Biochemist: The target is a Knr4/Smi1-like domain-containing protein from Alteromonadales: METMNLYQSFVEKFAQSTATASISELESVESTLKAELPGSYKNFIASFGATHNPTLLDVTVETDSDLSDLNEFVQVSNFVKFNEMYWSGGMPRTVYAFATDCSGNAFCFELSSDIGEVFLYDTDFNELESLELTFDQLLGEYLSLVGV

The starting nanobody, numbered sequentially, is: EVQLQASGGGFVQPGGSLRLSCAASGYSFRGLTMGWFRQAPGKEREFVSAILGFSGGKTYYADSVKGRFTISRDNSKNTVYLQMNSLRAEDTATYYCAPGVYIDGEWQESFYDYWGQGTQVTVSS

A model of the two together, with the target as the first chain:
């Protein structure tokens, strides 16, 4: 219950548009990847779609945050082709991108896990780093940046 | 599984100081917004202070503790601190730490149900 309030708050504060997606589209991605997407991510996308959140850049700049802006979720209809591009460009095949920042760095989950630990792949340095947050915690931290 | 351990409580005279520590084990809470709370017997738990994870350590305080208490964190130790100065009898309580979300000036406690064990602070002459 509180998780849906978290997602709704995130969307109300930050999302300006969305690409809708169905559970069956998400299941098709799972079949193709031979992996289970995190339940939290699937719940968010099924309810709110792959949102575009362009104001998060301003928020991260104004608060002098170390957190990259969660600019745009990868559209589910293009999920696998999007990831083939990043894998071909050097992203480790142990992860897959579910969103990008405004510079094209990738927020990733691990293929081998469904707990939703988030990594950031830096395309400029070809580096992968755990944010030490789950998907839900990541959304919560953006909300805390604008708190008052 | 996340486990929180608050420590550093004790008995102190009015005007004294204590430093509380809150350590997490299991998962890193580096980057999470963390809060301190307190509860006196027969009273509701109340917000004391918060520190954001990703905004350069921006901090918030309840009016009753502003100027006397300081929250800080050491991410290398996965630990949050509460320095309590100029202690008063009304600061007597069990103190707890927890992660959470701070939306529109209000703490949102329900997202991370990890209250853990508190530490007792008793201010008495």
């Amino acid at each position: 219950m509180e998780t849906m309030n978290l997602y709704q708050s995130f969307v109300e504060k930050f999302a300006q548009s969305t690409a809708t997606a169905s559970i069956s589209e998400l299941e098709s991605v799972e079949s193709t990847l031979k992996a289970e997407l995190p339940g939290s991510y699937k719940n968010f996308i099924a309810s709110f779609g792959a949102t575009h959140n362009p104001t998060l850049l301003d928020v991260t700049v104004e608060t002098d945050s170390d957190l990259s802006d969660l600019n745009e979720f990868v559209q589910v209809s293009n999920f696998v082709k999007f990831n083939e591009m990043y894998w071909s460009g050097g992203m480790p095949r142990t992860v897959y991108a579910f969103a990008t920042d405004c510079s094209g760095n990738a927020f990733c989950f691990e293929l081998s896990s469904d707990i939703g630990e988030v990594f950031l792949y830096d395309t400029d340095f070809n580096e992968l780093e755990s944010l030490e947050l789950t998907f839900d915690q990541l959304l919560g931290e953006y909300l805390s940046l604008v708190g008052v | 599984e996340v486990q929180l351990q608050a420590s550093g409580g004790g008995f102190v005279q009015p005007g004294g100081s204590l430093r509380l520590s809150c350590a997490a084990s299991g998962y890193s809470f580096r980057g999470l917004t963390m809060g301190w709370f307190r509860q006196a017997p027969g009273k509701e738990r109340e917000f004391v202070s918060a520190i954001l994870g990703f905004s350069g350590g921006k901090t918030y305080y309840a009016d009753s503790v502003k100027g006397r208490f300081t929250i800080s964190r050491d991410n290398s130790k996965n630990t949050v601190y509460l320095q309590m100065n100029s202690l008063r009898a009304e600061d007597t309580a069990t103190y707890y730490c927890a992660p959470g979300v701070y939306i529109d000036g209000e703490w949102q406690e329900s997202f991370y149900d990890y209250w853990g064990q508190g530490t007792q602070v008793t201010v008495s002459s």

Structural biologist: All structures and binding effects here are model predictions, so experiments might show something different.

Biochemist: The starting binder has no reliable pose to read contacts from. Would Ser28Thr+Tyr102Ala, in CDR1 and CDR3, hurt its grip?

Structural biologist: No, predicted binding improves greatly, making this the incumbent. Ala102 hydrogen-bonds through its backbone to target Ser144 and rests against Gly147, while Thr28 grazes target Glu132. Losing the bulky ring may let CDR3 settle closer, though neither mutation is tested alone.

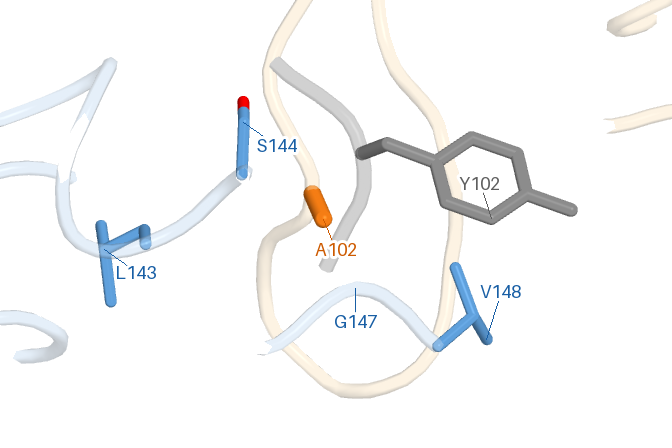
Tyr102Ala near target Ser144 and Gly147, with the old side chain gray, the new one orange and target residues blue. These views use one predicted model apiece and draw its polar contacts as dashes; the text counts only contacts that most of the models share.

Biochemist: Phe54 in CDR2 shares a backbone hydrogen bond with target Asp66 and contacts Leu67 and Leu133. Val101 in CDR3 meets target Met1, Gly140 and Leu143. Keep or drop Phe54Asp+Val101Gln?

Structural biologist: Drop it; predicted binding suffers badly. No dependable pose remains. Aspartate could repel target Asp66, and glutamine may suit valine's nonpolar surroundings poorly.

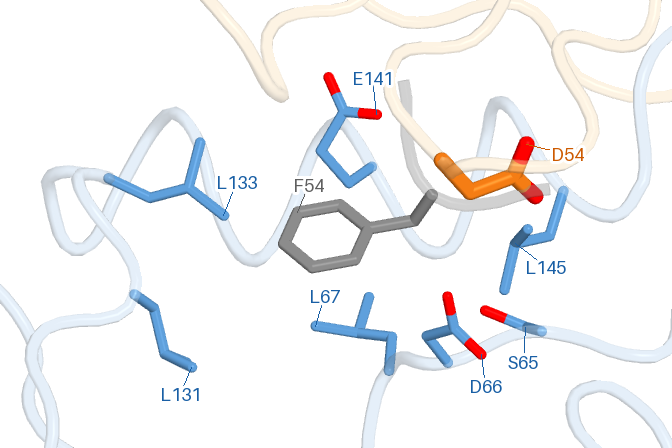
Phe54Asp overlaid on the incumbent's pose, near target Asp66, Leu67 and Leu133.

Biochemist: Arg30 in CDR1 forms a salt bridge with target Glu132, and Ile103 in CDR3 lies against target Met1 and Leu6. What's the verdict on Arg30Asn+Ile103Trp?

Structural biologist: Unfavorable: much weaker predicted binding, with no settled pose. Asparagine cannot supply the bridge's positive charge, and tryptophan may be too large.

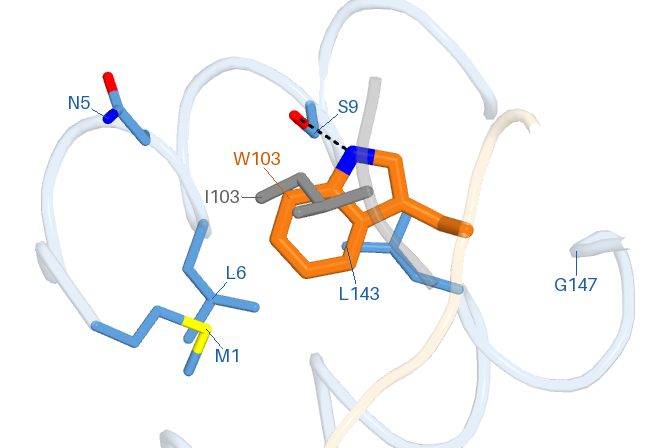
Ile103Trp near target Met1 and Leu6.

Biochemist: Thr33 in CDR1 hydrogen-bonds to target Glu141 through both backbone and side chain. What happens with Thr33Lys+Ile103Leu?

Structural biologist: Predicted binding deteriorates sharply, and the pose becomes uncertain. Lysine complements glutamate's charge, but may be too long to replace threonine's close-range hydrogen bond. Leucine's share is unclear.

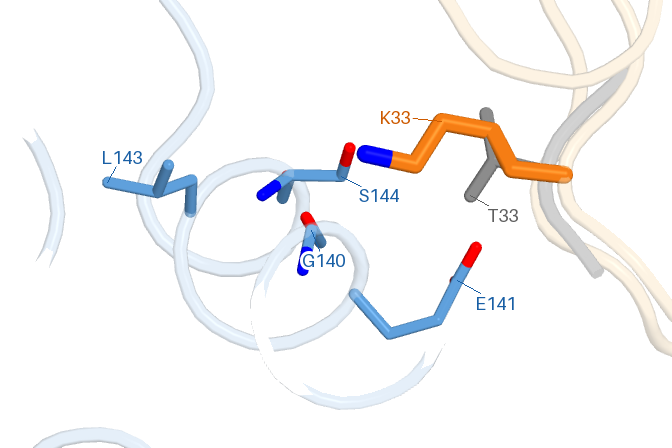
Thr33Lys overlaid on the incumbent's pose, near target Glu141 and Ser144.

Biochemist: Leu32 in CDR1 nestles against target Leu133 and Gln137, while Gly100 in CDR3 just brushes target Ser144. What is the expected affinity change for Leu32Val+Gly100Gln?

Structural biologist: A large decrease, with no convincing pose. Valine may fall short of leucine's partners, and glutamine may crowd the space glycine leaves.

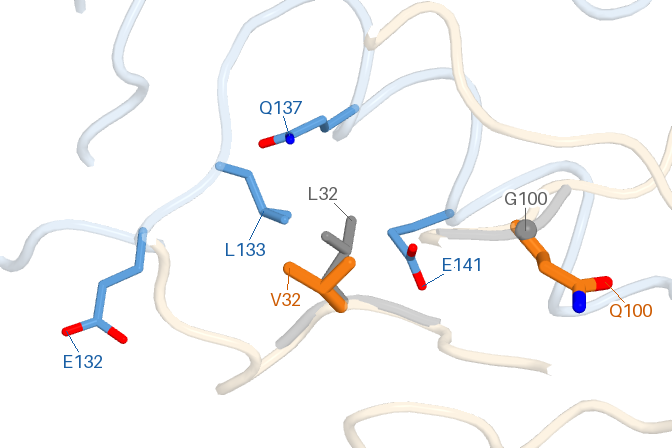
Leu32Val+Gly100Gln overlaid on the incumbent's pose, near target Leu133, Gln137 and Glu141.

Biochemist: Asp104, next to Ile103, lightly touches target Asn5 and Ser9. Briefly: Ile103Leu+Asp104Phe and binding?

Structural biologist: It is predicted to impair binding severely. The binder finds no clear placement, perhaps because phenylalanine suits those polar neighbors poorly.

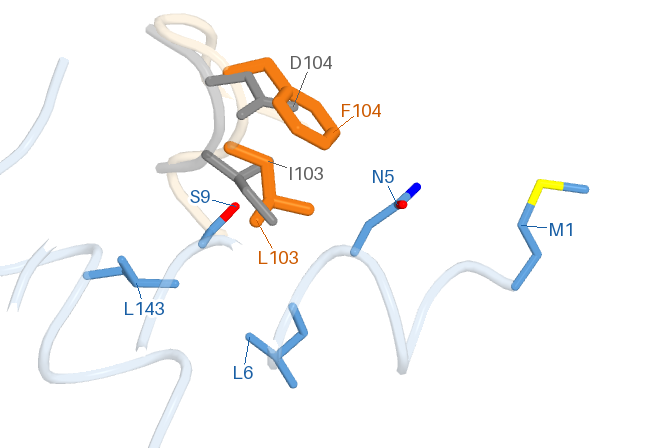
Ile103Leu+Asp104Phe near target Met1, Asn5, Leu6 and Ser9.

Biochemist: Gly105 in CDR3 skims target Val148, as Gly100 does Ser144. Would Gly100Arg+Gly105Ser hurt the grip?

Structural biologist: Yes, predicted binding weakens greatly, leaving no trustworthy pose. Arginine may not fit, and replacing either glycine could restrict the loop's shape.

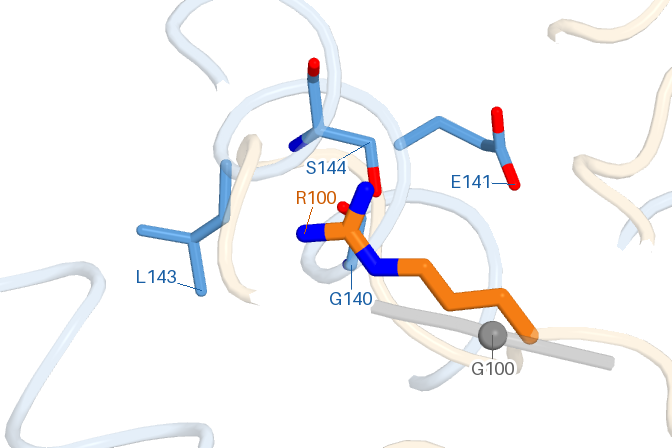
Gly100Arg overlaid on the incumbent's pose, near target Glu141 and Ser144.

Biochemist: Glu109 in CDR3 has only slight contact with target Met1. Keep or drop Gly100Glu+Glu109Gly?

Structural biologist: Drop it; predicted binding suffers. Glu100 grazes target Glu141 and Ser144, and Gly109 makes no lasting contact. Framework Tyr60 gains target Val148, but Ile103 loses target Met1. Repulsion from Glu141 may contribute.

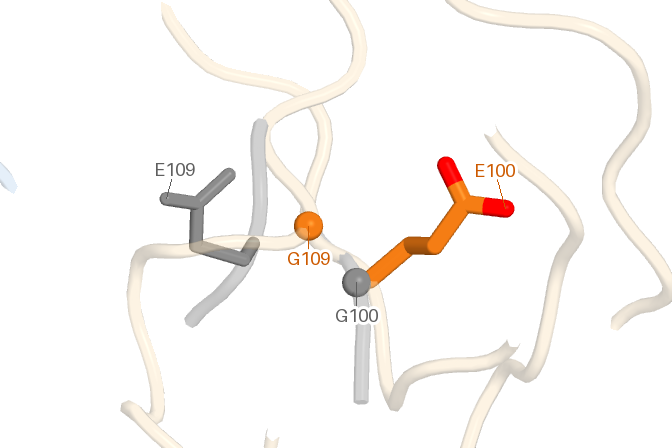
Gly100Glu+Glu109Gly, with no target residue close enough to draw.

Biochemist: Back to Phe54, against target Asp66 and the leucines, and Gly105, beside target Val148. What's the verdict on Phe54Ser+Gly105Pro?

Structural biologist: Unfavorable: far weaker predicted binding, and no reliable pose. Serine probably offers too little surface for packing, while proline could distort CDR3.

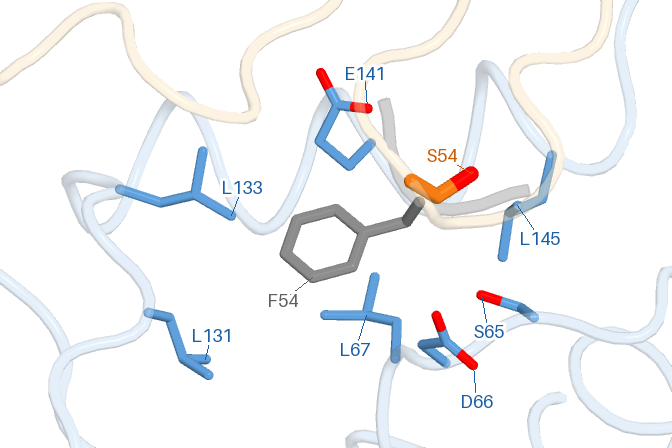
Phe54Ser overlaid on the incumbent's pose, near target Asp66, Leu67 and Leu133.

Biochemist: Gln108 in CDR3 brushes target Met1, and Asp104 still borders target Asn5 and Ser9. What happens with Asp104Phe+Gln108Tyr?

Structural biologist: Predicted binding deteriorates steeply, without a definite pose. Both mutants carrying Phe104 fare badly, which casts suspicion on that ring without isolating it.

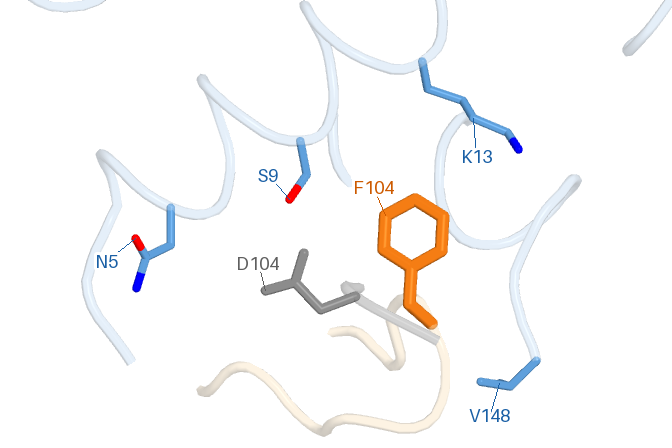
Asp104Phe near target Asn5, Ser9 and Lys13.

Biochemist: Ser55 in CDR2 lightly touches target Thr63, Ser65 and Leu145, and Ser110 in CDR3 grazes target Met1. What is the expected affinity change for Ser55Leu+Ser110Val?

Structural biologist: A decrease. Both new side chains pack against those same partners. Binder Tyr60 reaches Val148, Asp104 forms a salt bridge with Lys13, and Gly105 gains a backbone hydrogen bond with Gly147. Binder Leu52 loses Ser144, but the contacts don't readily explain the decline.

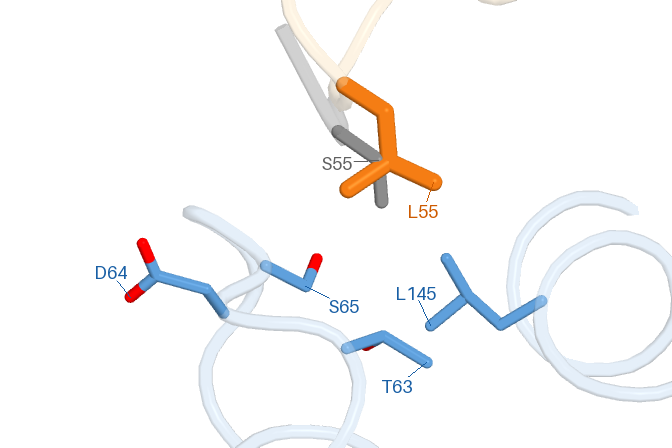
Ser55Leu near target Thr63, Ser65 and Leu145.

Biochemist: Gly31 in CDR1 skims target Leu133 and Glu141, and Gly100 skims target Ser144. Briefly: Gly31Thr+Gly100Ala and binding?

Structural biologist: It is predicted to improve binding, so this becomes the incumbent. Thr31 hydrogen-bonds to the backbone of target Leu131 and Glu132 and packs against Leu133, plausibly using both its hydroxyl and methyl groups. Ala100 still only brushes Ser144, and may fit where longer side chains struggle. Binder Phe54 loses its backbone bond to Asp66.

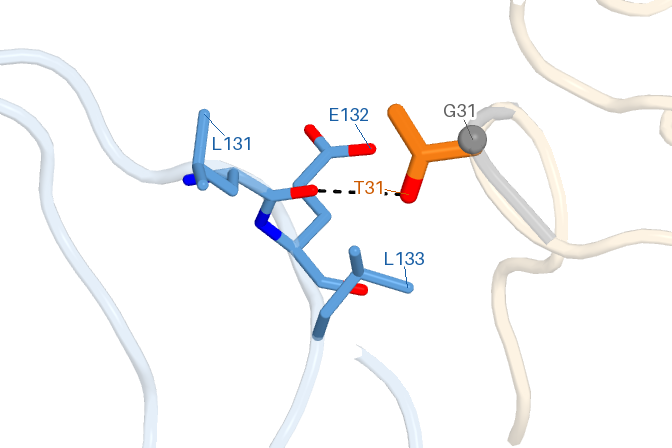
Gly31Thr near target Leu131, Glu132 and Leu133.

Biochemist: Ser55 now hydrogen-bonds to target Thr63's backbone and rests on Ser65, while Arg30 still pairs with target Glu132. Would Arg30His+Ser55Leu hurt the grip?

Structural biologist: Yes, predicted binding weakens greatly, and the pose is unresolved. Histidine is shorter and mostly uncharged, and leucine has no hydroxyl, so both polar links are probably lost.

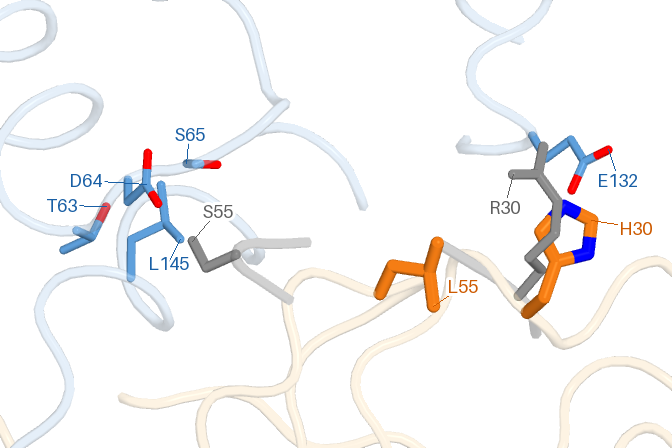
Arg30His+Ser55Leu overlaid on the incumbent's pose, near target Glu132, Thr63 and Ser65.

Biochemist: Phe111 in CDR3 covers target Met1, Leu6, Asp136 and Gln137, and Arg30 holds its salt bridge. Keep or drop Arg30Tyr+Phe111Met?

Structural biologist: Drop it; predicted binding suffers heavily, with no credible pose. Tyrosine is another replacement lacking arginine's charge, and flexible methionine may not substitute for a broad ring.

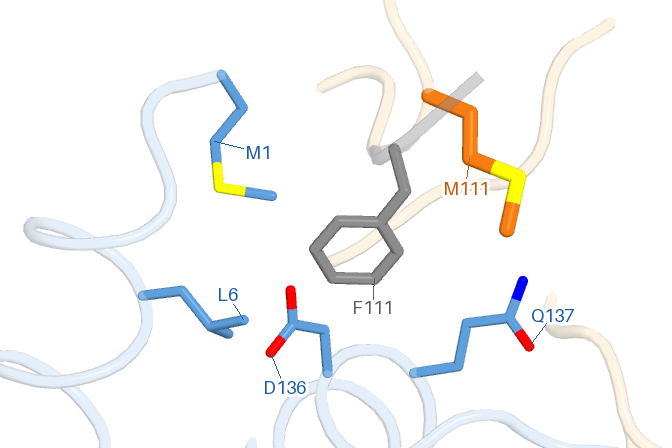
Phe111Met overlaid on the incumbent's pose, near target Met1, Leu6, Asp136 and Gln137.

Biochemist: Phe54 packs against target Asp66, Leu67 and Leu133, and Ile103 against target Met1 and Leu6. What's the verdict on Phe54Arg+Ile103Leu?

Structural biologist: Favorable: stronger predicted binding, and a new incumbent. Arg54 forms a salt bridge with target Asp66, bonds through its backbone to Ser65 and Asp66, and still packs against Leu67. Unlike aspartate or serine, it offers length and complementary charge, the likely source of the gain. Leu103 keeps only Met1, and Thr31 loses its bond to target Leu131. Leu103 is tolerated here, so its earlier partner mutations look more suspect.

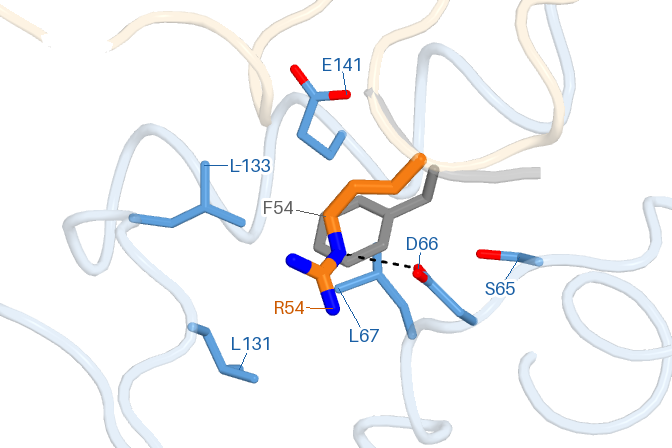
Phe54Arg near target Ser65, Asp66 and Leu67.

Biochemist: Which design is best overall?

Structural biologist: That one, carrying Ser28Thr+Gly31Thr+Phe54Arg+Gly100Ala+Tyr102Ala+Ile103Leu. Its predicted binding far exceeds the starting nanobody's, though confidence in the interface is only moderate. Its sequence is: EVQLQASGGGFVQPGGSLRLSCAASGYTFRTLTMGWFRQAPGKEREFVSAILGRSGGKTYYADSVKGRFTISRDNSKNTVYLQMNSLRAEDTATYYCAPAVALDGEWQESFYDYWGQGTQVTVSS

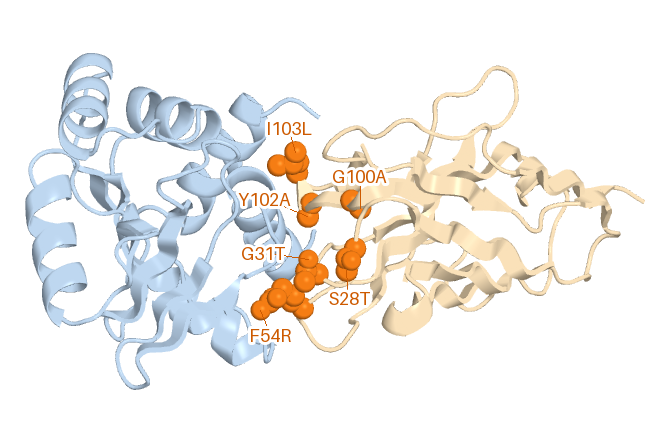
The final complex, target pale blue and binder pale orange, with changed side chains as orange spheres.

Biochemist: What does this target want from a binder?

Structural biologist: The predictions favor arginines at binder positions 30 and 54, facing target Glu132 and Asp66, and threonines at 31 and 33, hydrogen-bonding to Glu132's backbone and Glu141. Nonpolar binder residues supply the packing: Leu32 on Leu133, Leu52 on Leu145, Val101 on Gly140, Leu103 and Phe111 on Met1, and Trp107 on Val148. Near target Ser144, binder positions 100 and 102 seem best kept small, while 55 and 104 seem best kept polar.

They disfavor removing the charge at binder position 30, short polar residues at 54, long ones at 33 or 100, and aromatic rings at 103 or 104. Since the mutations come in pairs, each individual preference remains an inference.